The target was a DUF6932 family protein from Mycobacteriales.

Target sequence: MTLPAWDTTGLLPVGRHSTTLDGLYDRFVQDAPHREHRERLFSAFLLHSKLIASYLPNGGTLWIDGGFTMRKDAPPHDVDVAVLPNDWADVDDWTDQQYIDILGLITLQNVIIEHPWPAMVERVQPVGALLDAFLVPADDEDEWHETWSTVKVDGIVIDGQIKGYAEVTL

Starting binder sequence: MSLPELAREMFRALFFFAQRVTFRGEGGLTRESLLDFLKEEFPDIKDPELFEQAAEIAVDRFLRALAQ

Every structure and binding outcome described here was predicted by computation, not measured.

## Round 1: Arg12 and Leu66

The binder received lysine in place of Arg12 (first helix) and valine in place of Leu66 (third helix). Arg12 had touched the target's Trp94 backbone, Asp96 and Tyr99; Leu66 had met Leu103, Leu108 and Val111. The pair sent predicted binding up and became the working design. Lys12 kept Tyr99 and hydrogen-bonded to the Asp92 backbone, while Val66 gave up Leu103. Shorter side chains may have seated better, though neither mutation could be credited alone.

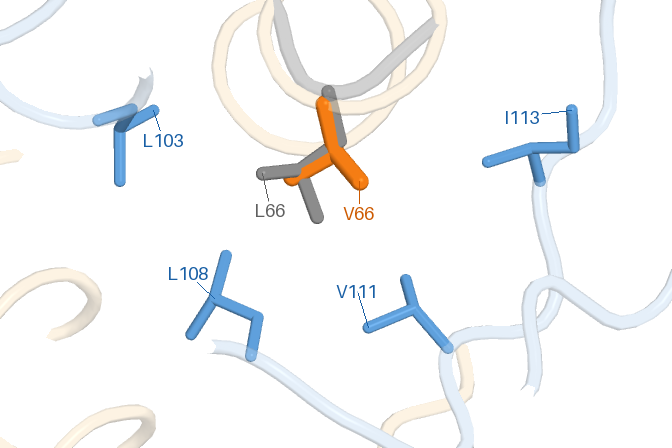
Valine (orange) in place of Leu66 (gray), with target residues Leu103, Leu108, Val111 and Ile113 in blue. Each close-up shows one of several predicted models, with close polar atoms joined by dashes; the text follows the consensus of the predictions, so the two can differ.

## Round 2: Gln19 and Leu29

Glutamate went in place of first-helix Gln19, which hydrogen-bonded to the target's backbone at Thr107 and Leu135, and phenylalanine in place of loop residue Leu29, which paired backbones with Asn110 and Ile112. Binding-wise, the variant was predicted to be severely impaired. The Thr107 and Ile112 bonds disappeared. Charge near the target's greasy Ile106 and Phe134, or bulk in the loop, may have been responsible.

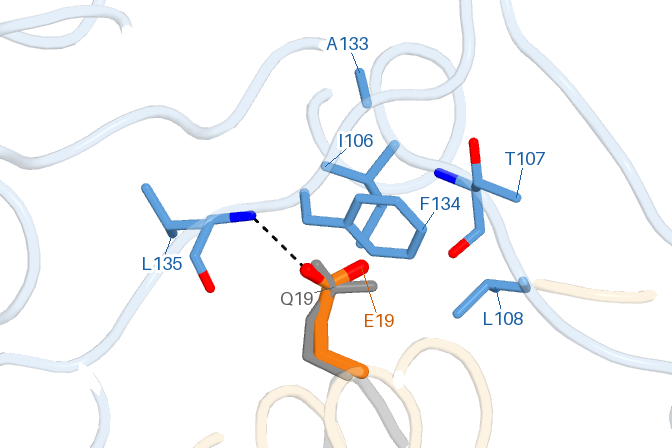
Glutamate in place of Gln19, near target Ile106, Thr107, Phe134 and Leu135.

## Round 3: Arg8

Alanine stood in place of Arg8, a first-helix salt-bridge partner of the target's Asp96. For this mutation, computed binding was about steady, and the working design stayed. Alanine hardly reached Asp96, suggesting that the bridge had contributed little.

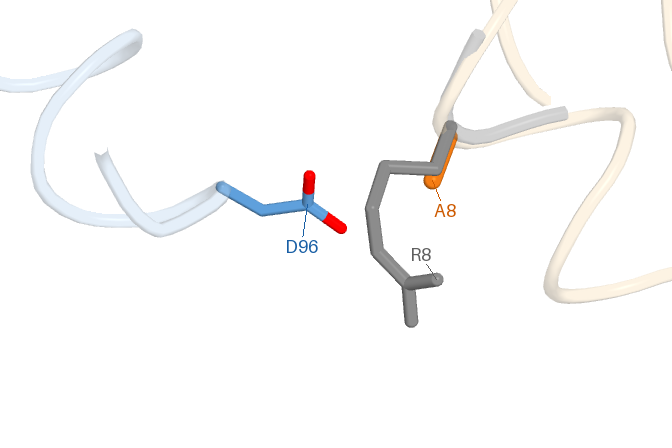
Alanine in place of Arg8, beside target Asp96.

## Round 4: Phe15 and Phe16

The first helix took methionine in place of Phe15 and leucine in place of Phe16. The rings had covered a hydrophobic target surface including Trp88, Tyr99, Ile102 and Leu135. Predicted binding went down against the working design. Met15 reached Trp94 but lost Ile102 and Leu135, and Leu16 retained only Trp88. Together, they probably filled this broad surface less well.

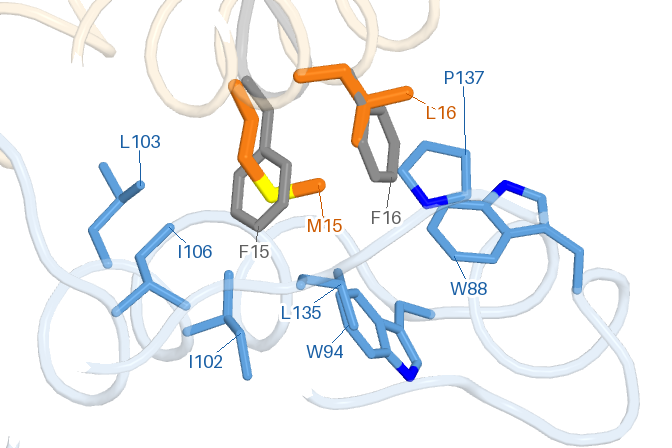
Methionine in place of Phe15 and leucine in place of Phe16, near target Trp88, Trp94, Ile102 and Leu135.

## Round 5: Gln19 and Leu29 again

Isoleucine in place of Gln19, the partner of the target's Thr107 and Leu135, accompanied phenylalanine in place of Leu29, which lay against Val111. Modelled binding was impaired. Ile19 touched Leu135 and Pro137 without hydrogen bonding, while Phe29 preserved the loop's contacts. The milder decline than in round 2 suggested that, alongside Phe29, position 19 tolerated a hydrocarbon better than an acid.

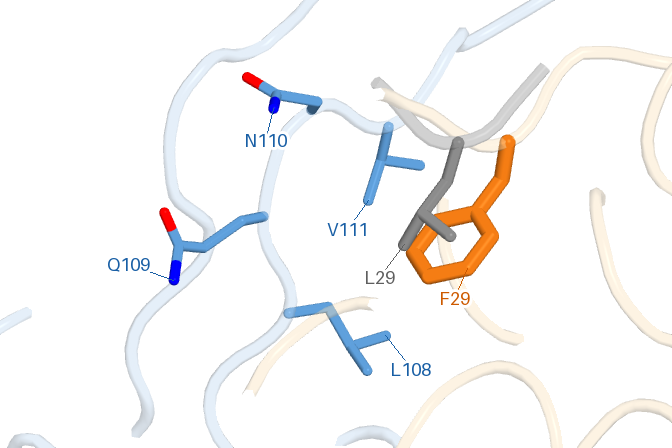
Phenylalanine in place of Leu29, beside target residues Leu108 to Val111.

## Round 6: Phe23 and Asp60

Tyrosine was put in place of both Phe23 (first helix) and Asp60 (third helix). Phe23 had nestled among the target's Phe134, Trp144, Thr147 and Trp148; Asp60 had faced the like-charged Glu114. For the pair, predicted binding was lower. Tyr23 hydrogen-bonded to Asp140 but left Thr147 and Trp148, and Tyr60 found no lasting partner. Which mutation was costly remained unclear.

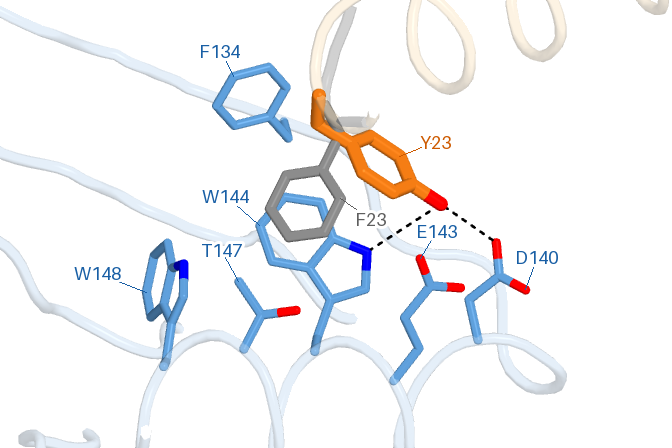
Tyrosine in place of Phe23, among target Phe134, Asp140, Trp144, Thr147 and Trp148.

## Round 7: Phe15 and Asp60

The binder took tyrosine in place of Phe15, which lay among the target's Tyr99, Ile102 and Leu103, and glutamine in place of Asp60, near Glu114. These sent predicted binding far down. Tyr15 lost Tyr99, Gln60 made no stable contact, and the binder's Arg31 lost its bridge to Glu114. A hydroxyl may have suited the nonpolar pocket poorly, although its effect was not isolated.

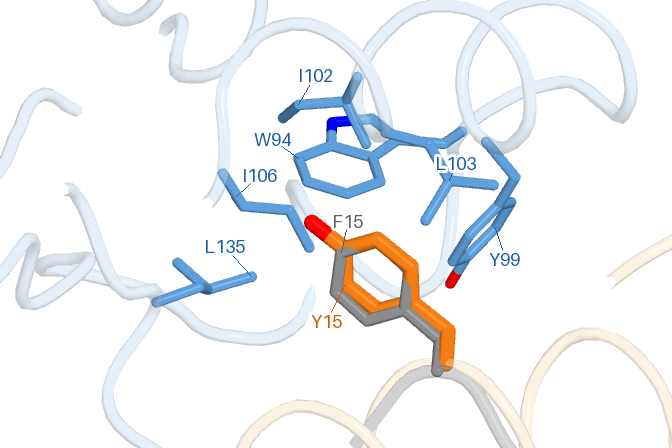
Tyrosine in place of Phe15, among target Tyr99, Ile102, Leu103, Ile106 and Leu135.

## Round 8: Ala65

Methionine went in place of Ala65, which rested on the target's Ile100 from the third helix. The variant's computed binding was greatly impaired. Met65 added Leu103, but the binder's Arg61 parted from Ile100 and Val66 from Leu108. The longer side chain probably wedged the helix away.

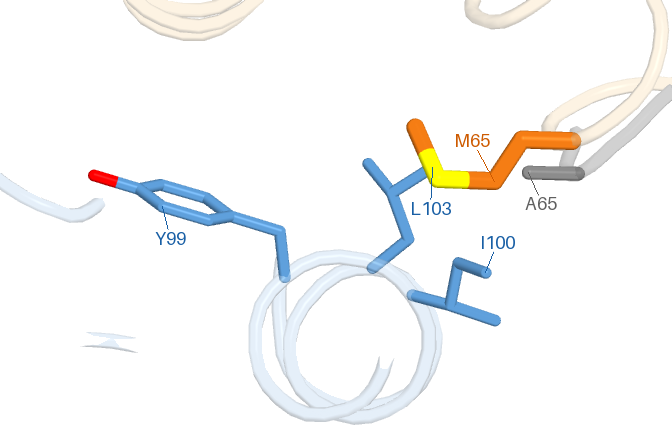
Methionine in place of Ala65, near target Tyr99, Ile100 and Leu103.

## Round 9: Arg31

The second helix received isoleucine in place of Arg31, which formed a salt bridge with the target's Glu114. Predicted binding was much lower. Ile31 only grazed Glu114 and His115. The positive charge had probably mattered, particularly with the binder's Asp60 also near that glutamate.

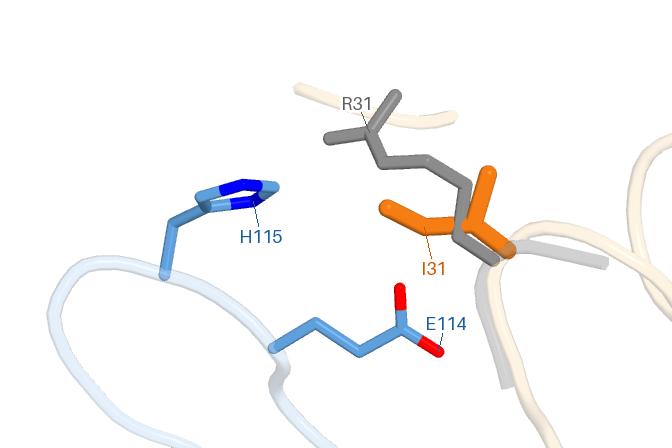
Isoleucine in place of Arg31, near target Glu114 and His115.

## Round 10: Thr22

Tyrosine stood in place of first-helix Thr22, which touched the target's Thr107, Leu108 and Phe134 and hydrogen-bonded to the Gln109 backbone. The mutation brought modelled binding down. Tyr22 reached Arg123 but lost Thr107, Leu108 and the hydrogen bond, presumably being too long for threonine's niche.

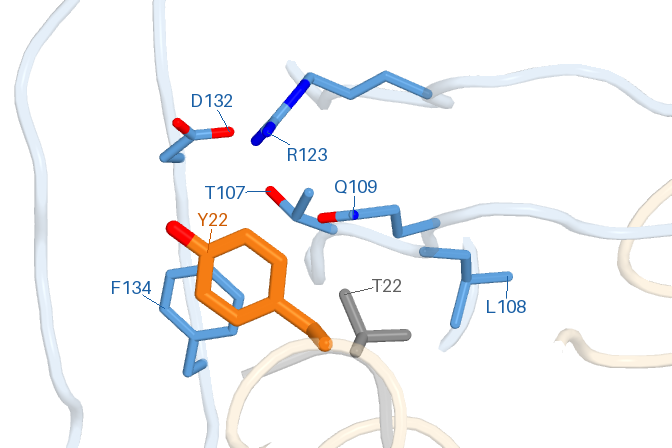
Tyrosine in place of Thr22, near target Thr107, Leu108, Gln109, Arg123 and Phe134.

## Round 11: Gly28 and Leu29

The loop took proline in place of Gly28, which brushed the target's Asn110, and isoleucine in place of Leu29, which touched Val111 and paired backbones with Asn110 and Ile112. Binding-wise, the variant was predicted to be improved, and it became the working design. Pro28 leaned on Ile112, while Ile29 kept leucine's contacts. Proline's rigidity and isoleucine's preference for an extended backbone may together have steadied the pairing.

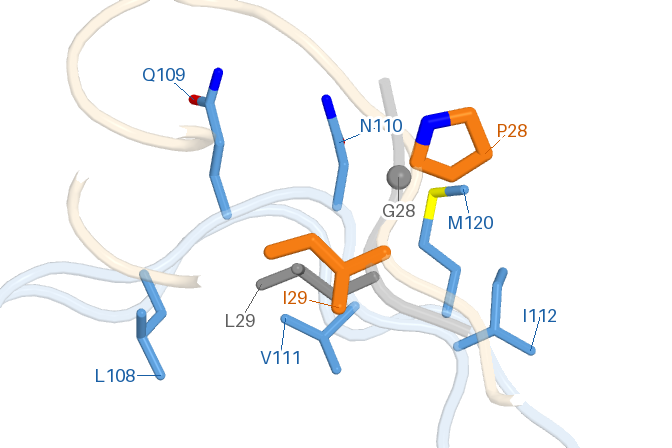
Proline in place of Gly28 and isoleucine in place of Leu29, beside target Asn110, Val111 and Ile112.

## Round 12: Arg61

Valine went in place of third-helix Arg61, which bridged to the target's Asp96 and lay on Ile100. For this mutation, computed binding was lower. Val61 kept only Ile100, and the binder's Ala65 slipped off that residue. Arginine had apparently supplied both useful charge and reach.

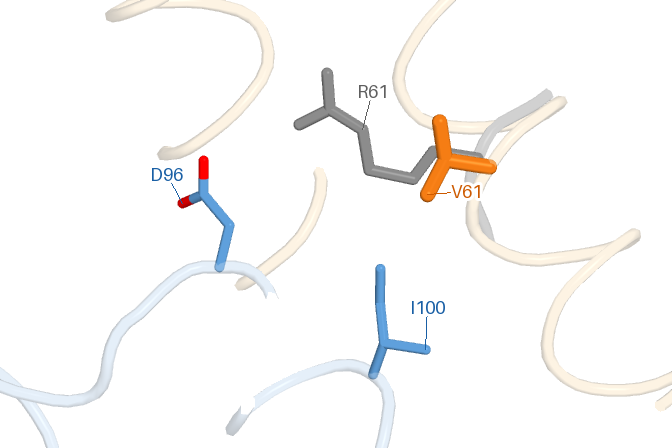
Valine in place of Arg61, near target Asp96 and Ile100.

## Round 13: Phe23 and Val66

Leucine in place of Phe23, within the target's aromatic cluster around Trp144, came with alanine in place of Val66, which touched Val111 and Ile113. Predicted binding went sharply down. Leu23 met only Glu143 and Trp144, and Ala66 scarcely reached the target. Shrinking both probably left hydrophobic space unfilled.

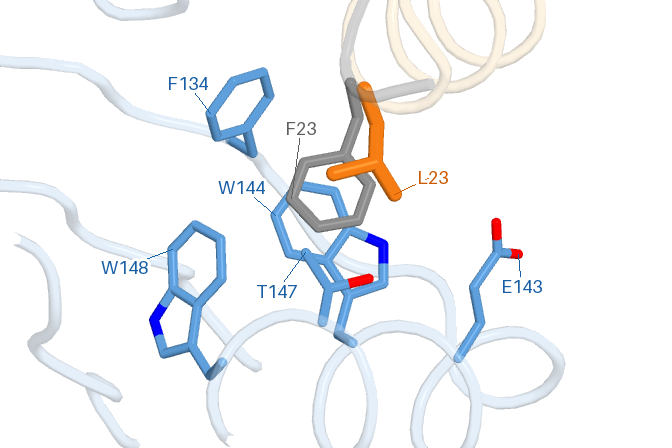
Leucine in place of Phe23, among target Phe134, Glu143, Trp144, Thr147 and Trp148.

## Round 14: Arg8 again

Histidine was put in place of Arg8, which by then bonded to the target's Trp94 backbone as well as Asp96. Modelled binding was improved, making this the working design. His8 lay against Thr95 and Asp96 and hydrogen-bonded to the latter, while the binder's Phe11 and Arg61 also settled against Asp96. Since alanine had been tolerated, the gain probably reflected the compact ring's fit more than charge.

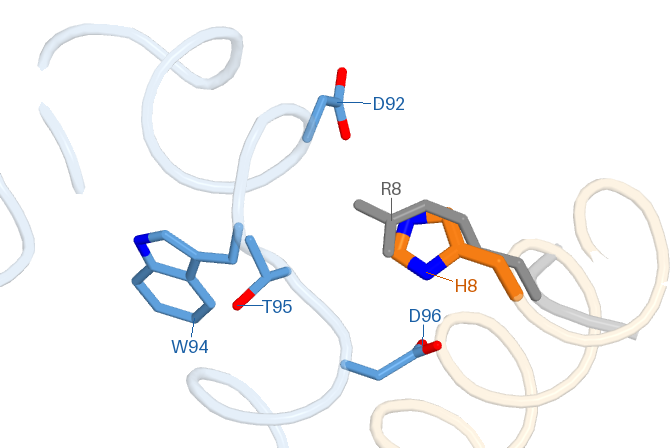
Histidine in place of Arg8, near target Trp94, Thr95 and Asp96.

## Round 15: Phe23

Tyrosine alone went in place of Phe23, then touching the target's Phe134, Glu143, Trp144 and Thr147. Predicted binding was roughly steady, and phenylalanine stayed. A hydrogen bond to Asp140 seemed to offset lost packing on Glu143 and Thr147. This cast suspicion on Tyr60 in round 6, although the background had since changed.

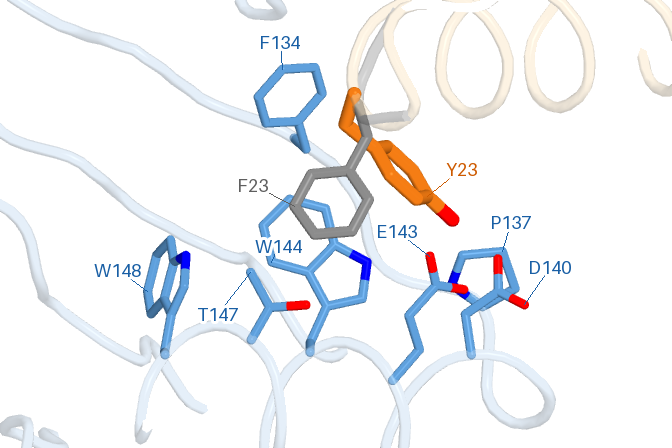
Tyrosine in place of Phe23, near target Phe134, Asp140, Glu143, Trp144 and Thr147.

## Round 16: Lys12 and Gln19

The binder took methionine in place of Lys12 and isoleucine in place of Gln19, residues that hydrogen-bonded to the target's backbone at Asp92 and Leu135, respectively. Computed binding stayed about flat, and neither was kept. Both bonds vanished, but Met12 held Tyr99 and Ile19 added Pro137 and Trp144. Packing may have compensated, hinting that Phe29 had contributed to the loss in round 5.

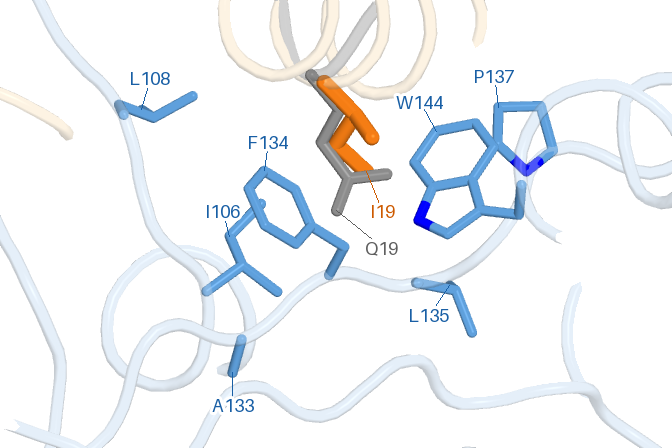
Isoleucine in place of Gln19, among target Ile106, Phe134, Leu135, Pro137 and Trp144.

## Round 17: Arg31 and Ala65

Glutamate in place of Arg31, the partner of the target's Glu114, accompanied leucine in place of Ala65, against Ile100. Predicted binding was severely impaired. Glu31 faced a like charge, and Leu65 extended to Leu103. Repulsion and crowding were both plausible, echoing rounds 9 and 8.

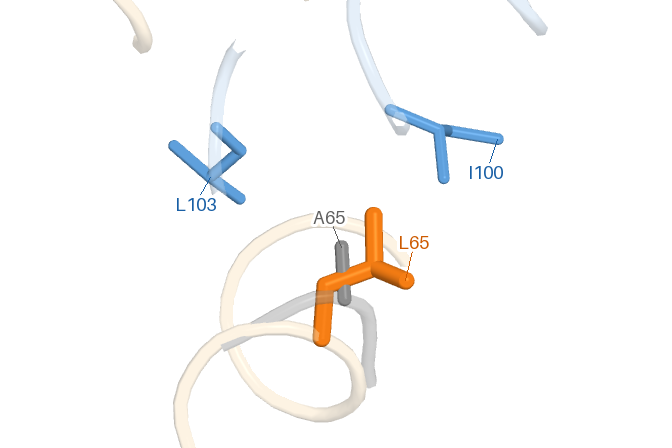
Leucine in place of Ala65, near target Ile100 and Leu103.

## What the predictions favored

The best design came from round 14 and carried His8, Lys12, Pro28, Ile29 and Val66. Its interface was modelled with confidence, and its predicted binding far exceeded that of the start.

Final binder sequence: MSLPELAHEMFKALFFFAQRVTFRGEGPITRESLLDFLKEEFPDIKDPELFEQAAEIAVDRFLRAVAQ

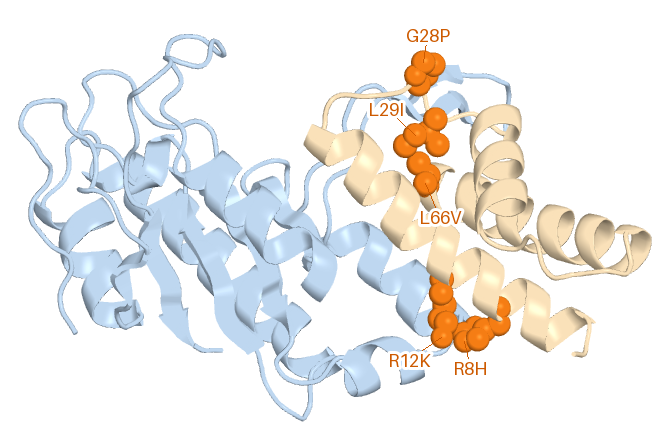
The final complex, with the target pale blue, the binder pale orange and side chains differing from the start as orange spheres.

The predictions favored an aromatic first helix: Phe15 and Phe16 over the target surface spanning Trp88, Tyr99 and Leu135, and phenylalanine or tyrosine at binder position 23 against Phe134 and Trp144. Between them, position 22 suited a small hydrogen-bonding threonine, and position 19 accepted glutamine or, alongside Met12, isoleucine. The binder's Pro28 and Ile29 suited the target strand from Asn110 to Ile112. On the third helix, alanine was preferred at 65, with valine serving at 66.

The target's acids called for arginine at binder position 31, facing Glu114, and arginine at 61 and histidine at 8, facing Asp96. The predictions argued against removing either arginine or enlarging 22 or 65. Less certainly, because the mutations came in pairs, they disfavored smaller side chains in place of the aromatic rings, tyrosine at 15, glutamate at 19, phenylalanine at 29, alanine at 66 and replacement of Asp60.